The target is ribosome maturation factor RimM from Thermodesulfobacteriota.

Target sequence: MKVPVAKILSTHGLKGEVKVSPLVSSFELLFQTKKFYLSPNSSEELVVESVKKGPGFNVLIFKFKDVDYETAKSLVNQKLYLSLEELPEPLEDEFYYHQIEGFCIKDPFGKIWGKVKEVMPMGEYDLLLIKTPEGFEFYVPMVEEYVVEMDFSSRTIIVQNLEGLIEVQKP

Starting minibinder sequence: RRWRVPGPMPENEDAPLFRALREAYQRGFRDNIEPTLRRMRELAGDNERARKAVAALEEAHAR

The predicted pose of the binder on its target:
Amino acid sequence: MKVPVAKILSTHGLKGEVKVSPLVSSFELLFQTKKFYLSPNSSEELVVESVKKGPGFNVLIFKFKDVDYETAKSLVNQKLYLSLEELPEPLEDEFYYHQIEGFCIKDPFGKIWGKVKEVMPMGEYDLLLIKTPEGFEFYVPMVEEYVVEMDFSSRTIIVQNLEGLIEVQKP
Amino acid sequence: RRWRVPGPMPENEDAPLFRALREAYQRGFRDNIEPTLRRMRELAGDNERARKAVAALEEAHAR
């Protein structure tokens, strides 16, 4: 299984460099990566020659082997992929965000609030998007004030203090 | 508990706006959170999903 980890935004200069934005919250992962795949279903890869910080925020500049300016232009808007095997093994208290999509959201009293629809990577406080059975969607910051426990065996997240969060997110 | 984040930013019609919100948030978290959240609220405008995201962050930082 391959997951998208970055997107090529534009060319940089005239010698085949490209501006790349992370699709993950960790710059360190992308900065250390030596190759990427060009699709989830293909072995076609781009080998990294160099990487440096780009202009502004959340942009890296990559030079790929055998990529000239015209080839770089053809890569704009494409996503870059890694296999799960190429990602670091998560520590016991770590996980990849795609692993928790669809988890059941409950409070400590057993009330079912809904399911995780997506995870929005914002940085220090990333956000769970919860969808209730009634269709209401609201964000929960992934911090200890709101997220008490994650149980991967039961695919359940225990949350608390949701009333104030929901109130400020109503129309 | 620690959460790792090699996962994609959702690719939907709001993705450009959420990239801008993320950039503002990450920059301001190191500097001054109150003016940062105010700017993020302005960026979100009338976009419902972005408004909810900023509201969640405002609530979390209001302890």
């Amino acid at each position: 299984m391959k997951v998208p980890v970055a997107k090529i935004l534009s060319t940089h200069g005239l010698k085949g460099e490209v501006k790349v934005s992370p699709l993950v919250s960790s710059f360190e992962l992308l900065f250390q990566t030596k190759k990427f795949y060009l699709s989830p279903n293909s072995s076609e890869e781009l080998v990294v020659e160099s990487v440096k910080k780009g202009p502004g925020f959340n942009v890296l500049i990559f030079k790929f082997k055998d990529v000239d300016y015209e080839t770089a232009k053809s890569l704009v808007n494409q996503k870059l992929y890694l296999s799960l095997e190429e990602l670091p093994e998560p520590l016991e208290d770590e996980f990849y965000y795609h692993q928790i999509e669809g988890f059941c959201i409950k409070d400590p009293f057993g009330k079912i609030w809904g399911k995780v629809k997506e995870v929005m990577p914002m940085g220090e406080y990333d956000l769970l998007l919860i969808k209730t059975p009634e269709g209401f969607e609201f964000y929960v910051p992934m911090v200890e004030e709101y997220v008490v426990e994650m149980d991967f065996s039961s695919r359940t997240i225990i949350v608390q203090n949701l009333e104030g969060l929901i109130e400020v997110q109503k129309p | 508990r620690r959460w790792r984040v090699p996962g994609p930013m959702p690719e939907n019609e709001d993705a450009p706006l959420f990239r801008a919100l993320r950039e503002a948030y990450q920059r301001g978290f190191r500097d001054n959170i109150e003016p940062t959240l105010r700017r993020m609220r302005e960026l979100a405008g009338d976009n419902e999903r972005a408004r909810k995201a900023v509201a969640a962050l405002e609530e979390a930082h209001a302890r």

All structures and binding effects here come from computed models of the complex, not from measurements.

## Mutant 1

Is the binder mutation Arg4 to Gln a good idea or a bad idea for binding?

Prediction: Bad idea; binding drops sharply. Arg4, in the binder's N-terminal loop, rests against the target's Phe95. With Gln, the binder finds no reliable placement. Arginine's long, charged side chain may suit the aromatic ring and its acidic neighbours better. The starting sequence remains the best design so far, the base and comparison for each mutant until it is beaten.

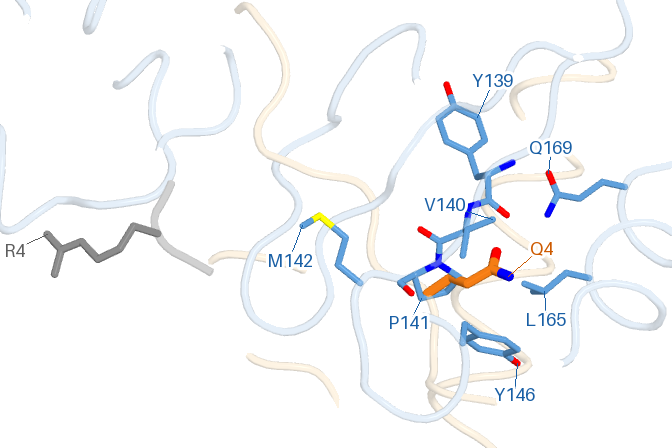
Arg4 to Gln laid onto the earlier pose near target Tyr139, Pro141 and Met142, with the old side chain gray, the new one orange and target residues blue. These views use one predicted model apiece and draw its polar contacts as dashes; the text counts only contacts that most of the models share.

## Mutant 2

Does binder Tyr25 to His improve complementarity with the target?

Prediction: No, binding worsens greatly. Tyr25, on helix 1, lies against the target's Met122 and Tyr125, whereas the His mutant cannot be docked with confidence. A smaller, more polar ring probably covers this hydrophobic patch less well. Tyr25 stays.

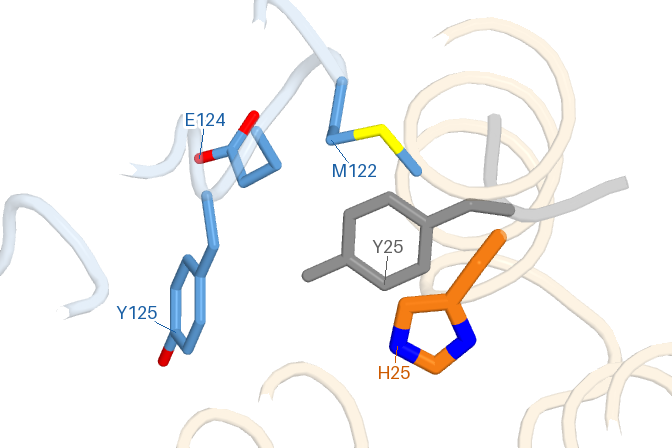
Tyr25 to His laid onto the earlier pose, with target Met122, Glu124 and Tyr125.

## Mutant 3

What verdict would you give Glu48 to Asn together with Ala56 to Met, both on binder helix 3?

Prediction: Unfavourable; binding goes down. Glu48 only grazes the target, and Asn makes no lasting contact. Met56 keeps alanine's contacts with target Tyr139 and Pro141 and adds Leu127, Leu165 and Gln169. However, binder Arg51 loses its hydrogen bonds to the target backbone from Val168 to Lys170. The extra bulk may shift the helix, though either mutation could be responsible. Neither is kept.

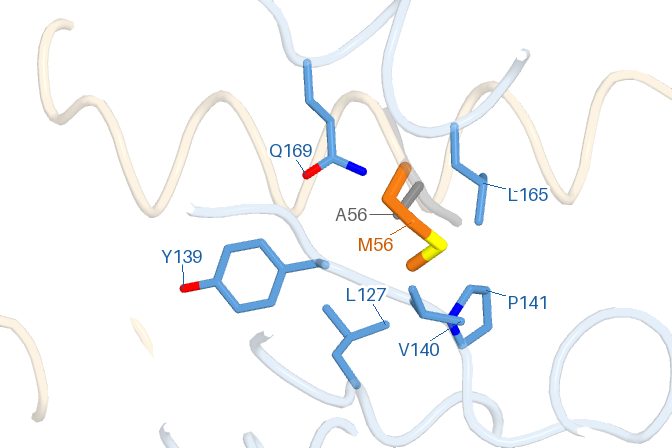
Ala56 to Met, with target Leu127, Tyr139, Pro141, Leu165 and Gln169.

## Mutant 4

How about Glu23 to Trp with Arg30 to Lys in the binder: good idea or bad idea?

Prediction: Bad idea; binding falls steeply. Neither Glu23 on helix 1 nor Arg30 in the following loop touches the target consistently, yet the mutant has no dependable binding position. The contacts do not explain this, and both mutations are discarded.

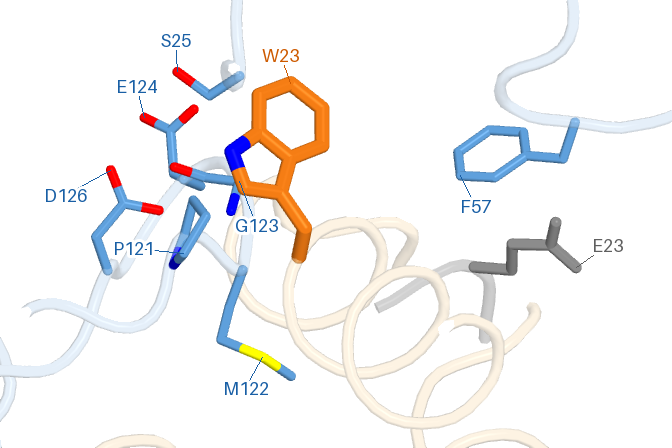
Glu23 to Trp laid onto the earlier pose, with target Phe57, Met122 and Gly123.

## Mutant 5

Do Arg22 to Lys and Tyr25 to His, on binder helix 1, make a better match for the target?

Prediction: No, binding is much worse. Both original residues lean on target Met122, and Tyr25 also meets Tyr125. The mutant settles into no clear arrangement. Tyr25 to His does similar damage alone, so this says little about Lys22. The pair is dropped.

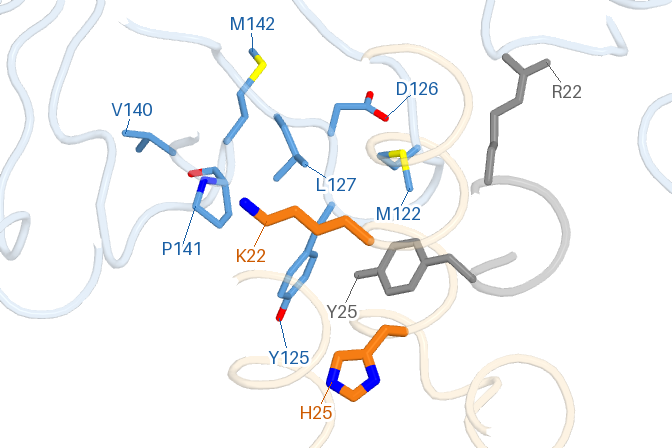
Arg22 to Lys and Tyr25 to His laid onto the earlier pose, with target Met122, Tyr125 and Leu127.

## Mutant 6

What is the verdict on binder Leu57 to Val?

Prediction: Strongly unfavourable; binding goes far down. Leu57 reaches from helix 3 to the target's Tyr125 and Leu127, and with Val the complex becomes uncertain. Valine is also hydrophobic, but it is shorter and less suited to helices, so lost reach or a less stable helix could be the cause. Leu57 stays.

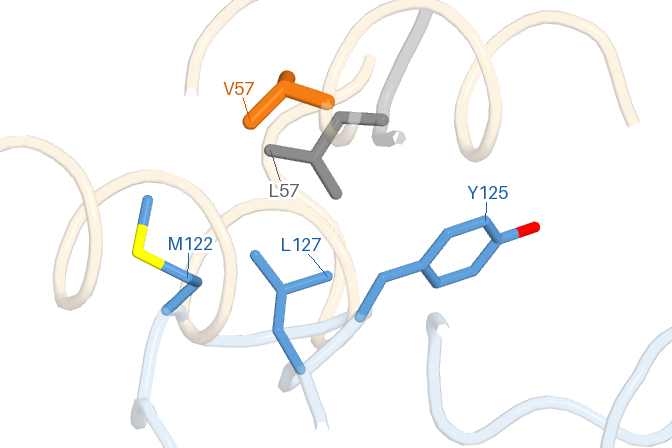
Leu57 to Val laid onto the earlier pose, with target Met122, Tyr125 and Leu127.

## Mutant 7

Binder Arg22 to His: good idea or bad idea?

Prediction: Neither, really. Binding holds steady. Histidine rests on target Met122 just as arginine does, although binder Gln26 loses a hydrogen bond to the Met122 backbone. This helix 1 contact apparently does not need a full positive charge. With no gain, Arg22 stays.

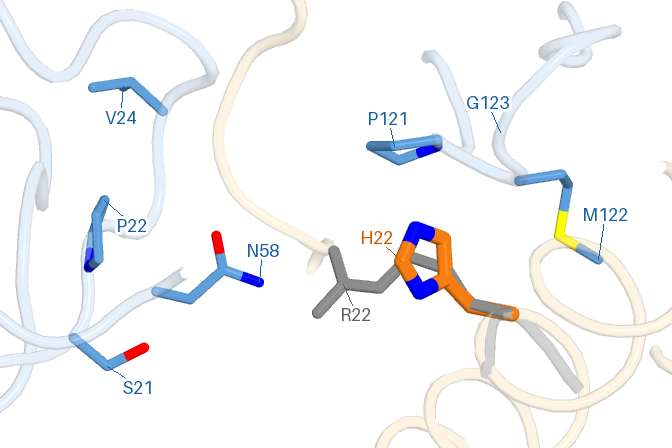
Arg22 to His, with target Asn58, Pro121 and Met122.

## Mutant 8

Do Lys52 to Trp and Ala60 to Gly, on binder helix 3, improve the fit?

Prediction: No, binding worsens severely. Lys52 hydrogen bonds to the backbone of target Glu137 and lies along Tyr139 and Gln169, while Ala60 touches Tyr125 and Pro141. The mutant has no trustworthy placement. Tryptophan replaces a flexible amine with a bulky ring, and glycine removes a methyl group and loosens helices. Either could be to blame, and neither is kept.

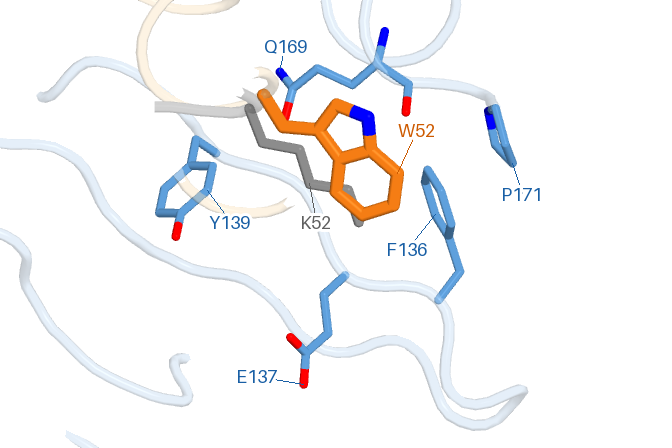
Lys52 to Trp, with target Glu137, Tyr139 and Gln169.

## Mutant 9

How would you judge Pro6 to Ala in the binder's N-terminal loop?

Prediction: Favourable; binding goes up. Pro6 touches the target's Val24. Ala6 instead sits against Glu94 and Tyr96 and makes backbone hydrogen bonds with Phe95 and Tyr97. Nearby, binder Arg1 gains a backbone bond with target Glu144, and binder Arg2 gains a salt bridge with Glu124 and contact with Val143.

Proline has a constrained backbone and no amide hydrogen to donate. Replacing it probably lets the loop pair with the target like a strand. This becomes the best design so far.

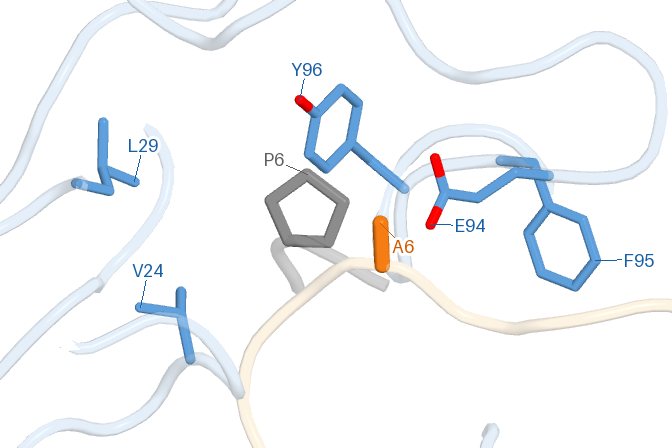
Pro6 to Ala, with target Val24, Glu94, Phe95 and Tyr96.

## Mutant 10

Is binder Ala60 to Leu a good idea or a bad one?

Prediction: Good idea; affinity rises. Near the end of helix 3, leucine meets the same target residues as alanine, Tyr125 and Pro141, and probably covers their rings more fully. The gain comes despite some lost loop contacts, including binder Val5 with target Asp126. Leu60 joins Ala6 in the best design so far.

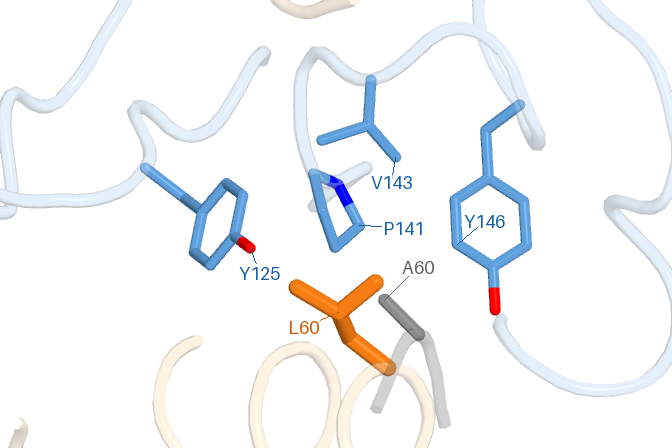
Ala60 to Leu, with target Tyr125, Pro141, Val143 and Tyr146.

## Mutant 11

Does binder Glu59 to Ala improve complementarity?

Prediction: No, binding is essentially unchanged. Glu59, on helix 3, lies against target Gly164 and Leu165, while alanine only brushes Tyr146 and Leu165. The glutamate has no salt bridge to lose, which may be why trimming it matters little. The mutation is not kept.

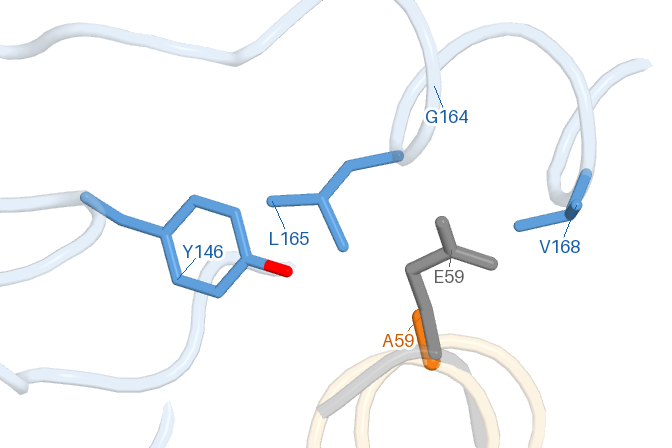
Glu59 to Ala, with target Tyr146, Gly164 and Leu165.

## Mutant 12

What verdict does Gln26 to Glu on binder helix 1 earn?

Prediction: Neutral; binding is flat. The similarly shaped glutamate keeps glutamine's contact with target Gly123 but loses the hydrogen bond to Asn58. Binder Arg22 also loses its bond to the target's Pro121 backbone. These bonds may be worth little, or new loop contacts, such as binder Trp3 with target Val143, may compensate. Gln26 stays.

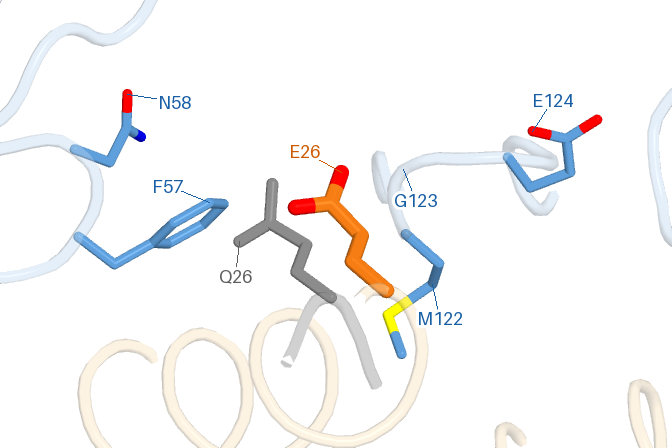
Gln26 to Glu, with target Phe57, Asn58 and Gly123.

## Mutant 13

Good idea or bad idea: binder Arg22 to Thr?

Prediction: Neither; binding stays about level. Arg22 now touches target Pro121 and Met122 and hydrogen bonds to the Pro121 backbone. Threonine retains only the Met122 contact. As with histidine, that seems to be enough. The best design so far is unchanged.

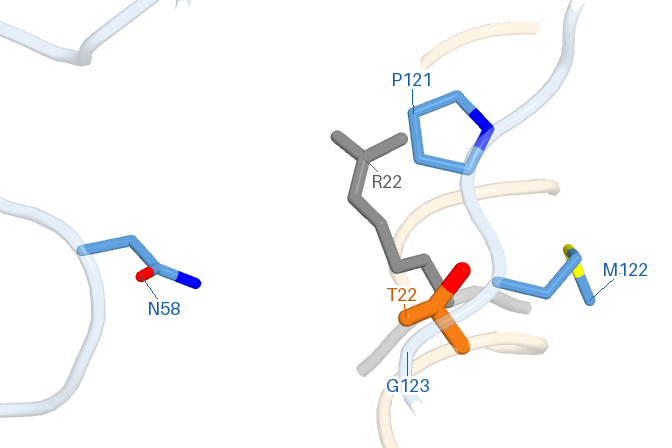
Arg22 to Thr, with target Asn58, Pro121 and Met122.

## Mutant 14

Do Asn12 to Asp and Glu23 to Asp make the binder more complementary to the target?

Prediction: Yes, binding improves. On helix 1, Glu23 only skims target Phe57, whereas the shorter Asp23 hydrogen bonds to its backbone. In the loop, Asp12 gives up asparagine's hydrogen bond to target Glu118 and puts a like charge beside it. Binder Arg1 also gains contact with target Asp93, and binder Trp3 with Val143 and Glu144.

Asp23 looks the more helpful on chemical grounds, but neither mutation is tested alone. Both enter the best design so far.

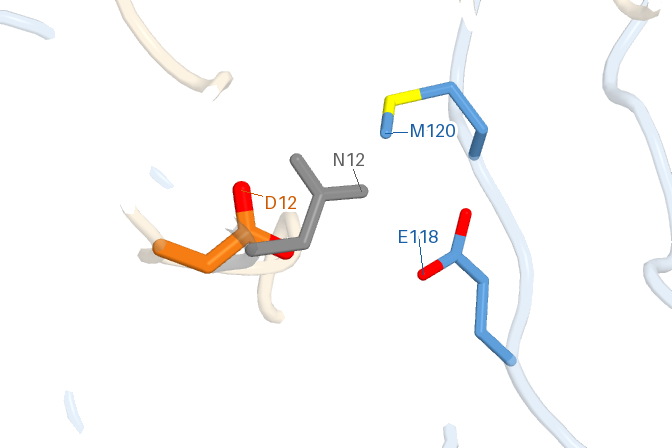
Asn12 to Asp, with target Glu118 and Met120.

## Mutant 15

What is your verdict on binder Pro10 to Tyr with His61 to Val?

Prediction: Very unfavourable; binding drops a long way. Pro10, in the loop, sits on the target strand from Glu118 to Met120. Tyrosine leaves that site and only grazes Tyr97, and binder Arg1 loses its hold on target Asp93 and Glu144. On helix 3, His61's faint contact with target Tyr125 disappears with valine. A disrupted loop is a plausible cause, but the two effects cannot be separated. Both mutations are dropped.

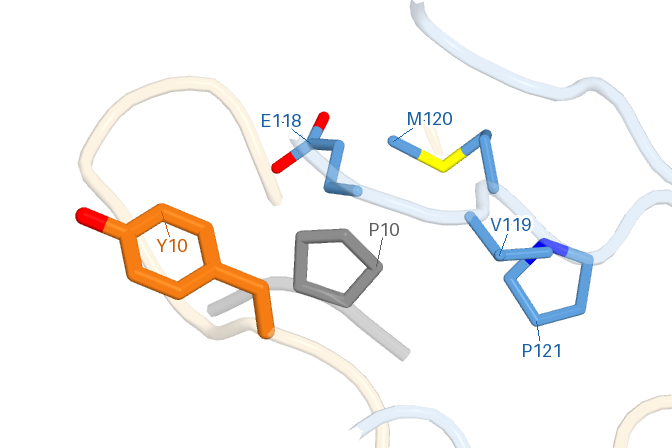
Pro10 to Tyr, with target Glu118, Val119, Met120 and Pro121.

## Mutant 16

Would binder Leu21 to Asp be a good idea or a bad idea?

Prediction: Bad idea; binding falls sharply. Leu21, on helix 1, hardly reaches target Met122, and aspartate hardly reaches Phe57. Farther away, binder Arg1 loses its salt bridge with target Asp93, and binder Arg2 loses contact with Tyr125. The direct contacts explain little. Leucine may support the binder's own hydrophobic core, where a charge would be disruptive. Leu21 stays.

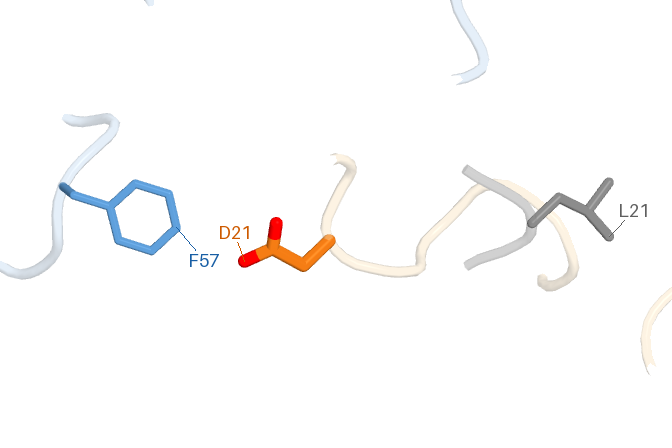
Leu21 to Asp, with the old binder laid onto the new pose near target Phe57.

## Mutant 17

Does binder Leu60 to Val fit the target better?

Prediction: No, binding is about the same. Valine keeps leucine's contacts with target Tyr125 and Pro141 and adds Tyr146. Since leucine beats alanine and valine matches leucine, this helix 3 site seems to want moderate hydrophobic bulk without demanding one shape. Leu60 stays.

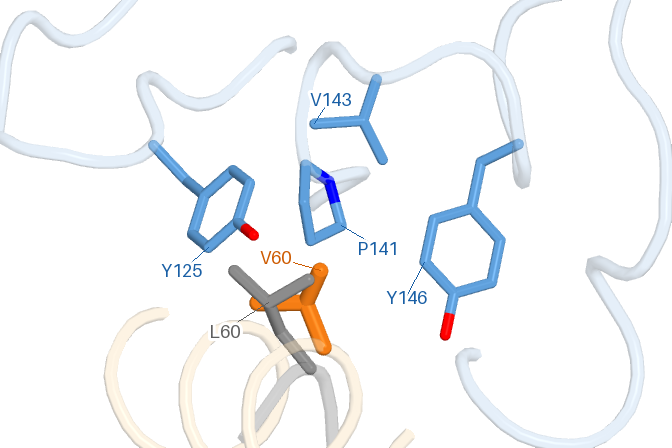
Leu60 to Val, with target Tyr125, Pro141 and Tyr146.

## Mutant 18

How does binder Arg22 to Lys rate on its own?

Prediction: Neutral; binding hardly moves. Lysine loses the hydrogen bond that arginine now makes to target Asn58 but still rests on Met122, as histidine and threonine do. Although the surrounding design has changed, this supports Tyr25 to His as the source of the loss in mutant 5. Arg22 stays.

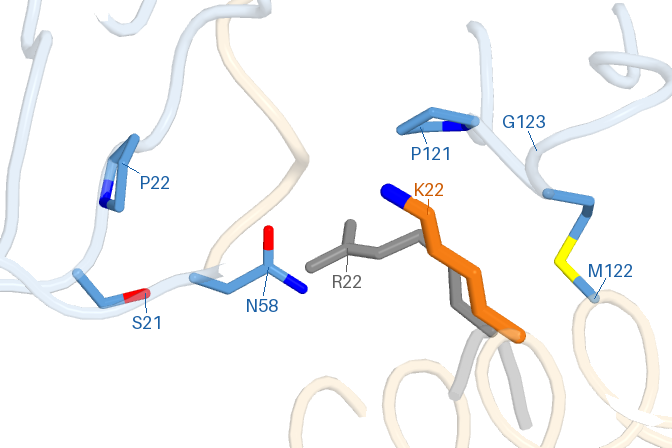
Arg22 to Lys, with target Asn58, Pro121 and Met122.

## Mutant 19

Trp3 to Lys in the binder's N-terminal loop: good idea or bad idea?

Prediction: Bad idea; binding drops. Trp3 nestles among target Asp93, Met142, Val143, Glu144, Val147, Val148 and Met150, and shares a backbone hydrogen bond with Met142. Lysine only brushes Asp93, Glu94 and Phe95, and binder Arg1 loses its bonds to target Asp93 and Glu144. A thin, charged side chain probably cannot replace the broad indole ring in this largely hydrophobic site, even with acidic residues nearby. Trp3 stays.

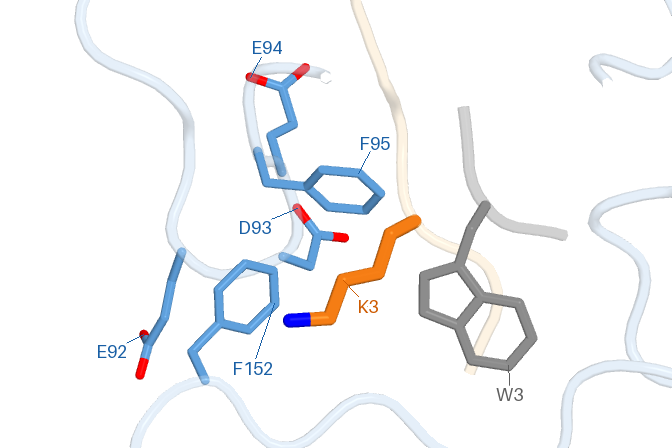
Trp3 to Lys, with the old binder laid onto the new pose near target Asp93, Glu94 and Phe95.

## The best design and what the target wants

The best design overall is mutant 14, which carries Pro6 to Ala, Asn12 to Asp, Glu23 to Asp and Ala60 to Leu. Its modelled interface is confident, and it is predicted to bind far better than the starting design.

Final sequence: RRWRVAGPMPEDEDAPLFRALRDAYQRGFRDNIEPTLRRMRELAGDNERARKAVAALEELHAR

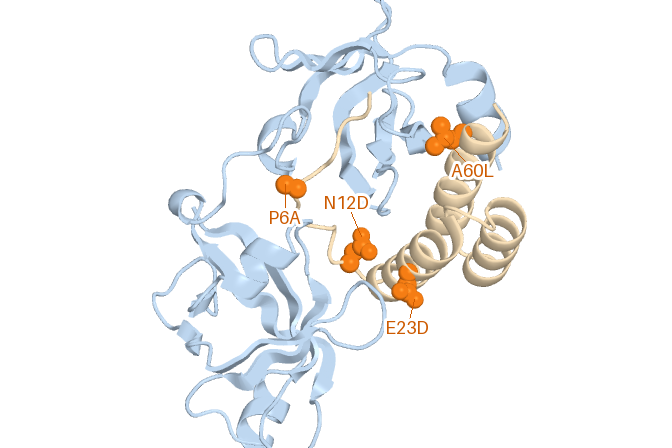
The whole final complex, with the target pale blue, the binder pale orange and side chains that differ from the start as orange spheres.

The predictions favour an N-terminal binder loop that can pair its backbone with the target from Asp93 to Tyr97, with Ala rather than Pro at position 6. They favour keeping Arg4, and a large aromatic at position 3 for the site around target Met142 and Val148. Binder Arg1 and Arg2 form salt bridges with target Asp93 and Glu124, though neither is tested by mutation.

On binder helix 1, they favour Tyr25 against target Met122, while position 22 accepts Arg, His, Thr or Lys. Asp23 is favoured together with the loop's Asp12. On helix 3, they favour Leu57 against target Leu127, and Leu or Val at position 60 against target Tyr125 and Pro141. Binder Arg51 and Lys52 add hydrogen bonds to the target backbone. Ala at 59 and Glu at 26 make little difference.

The predictions argue against Lys at binder position 3, Gln at 4, Asp at 21, His at 25 and Val at 57. Larger residues at 10, 23, 52 and 56 also call for caution, although each loses only in company with a second mutation.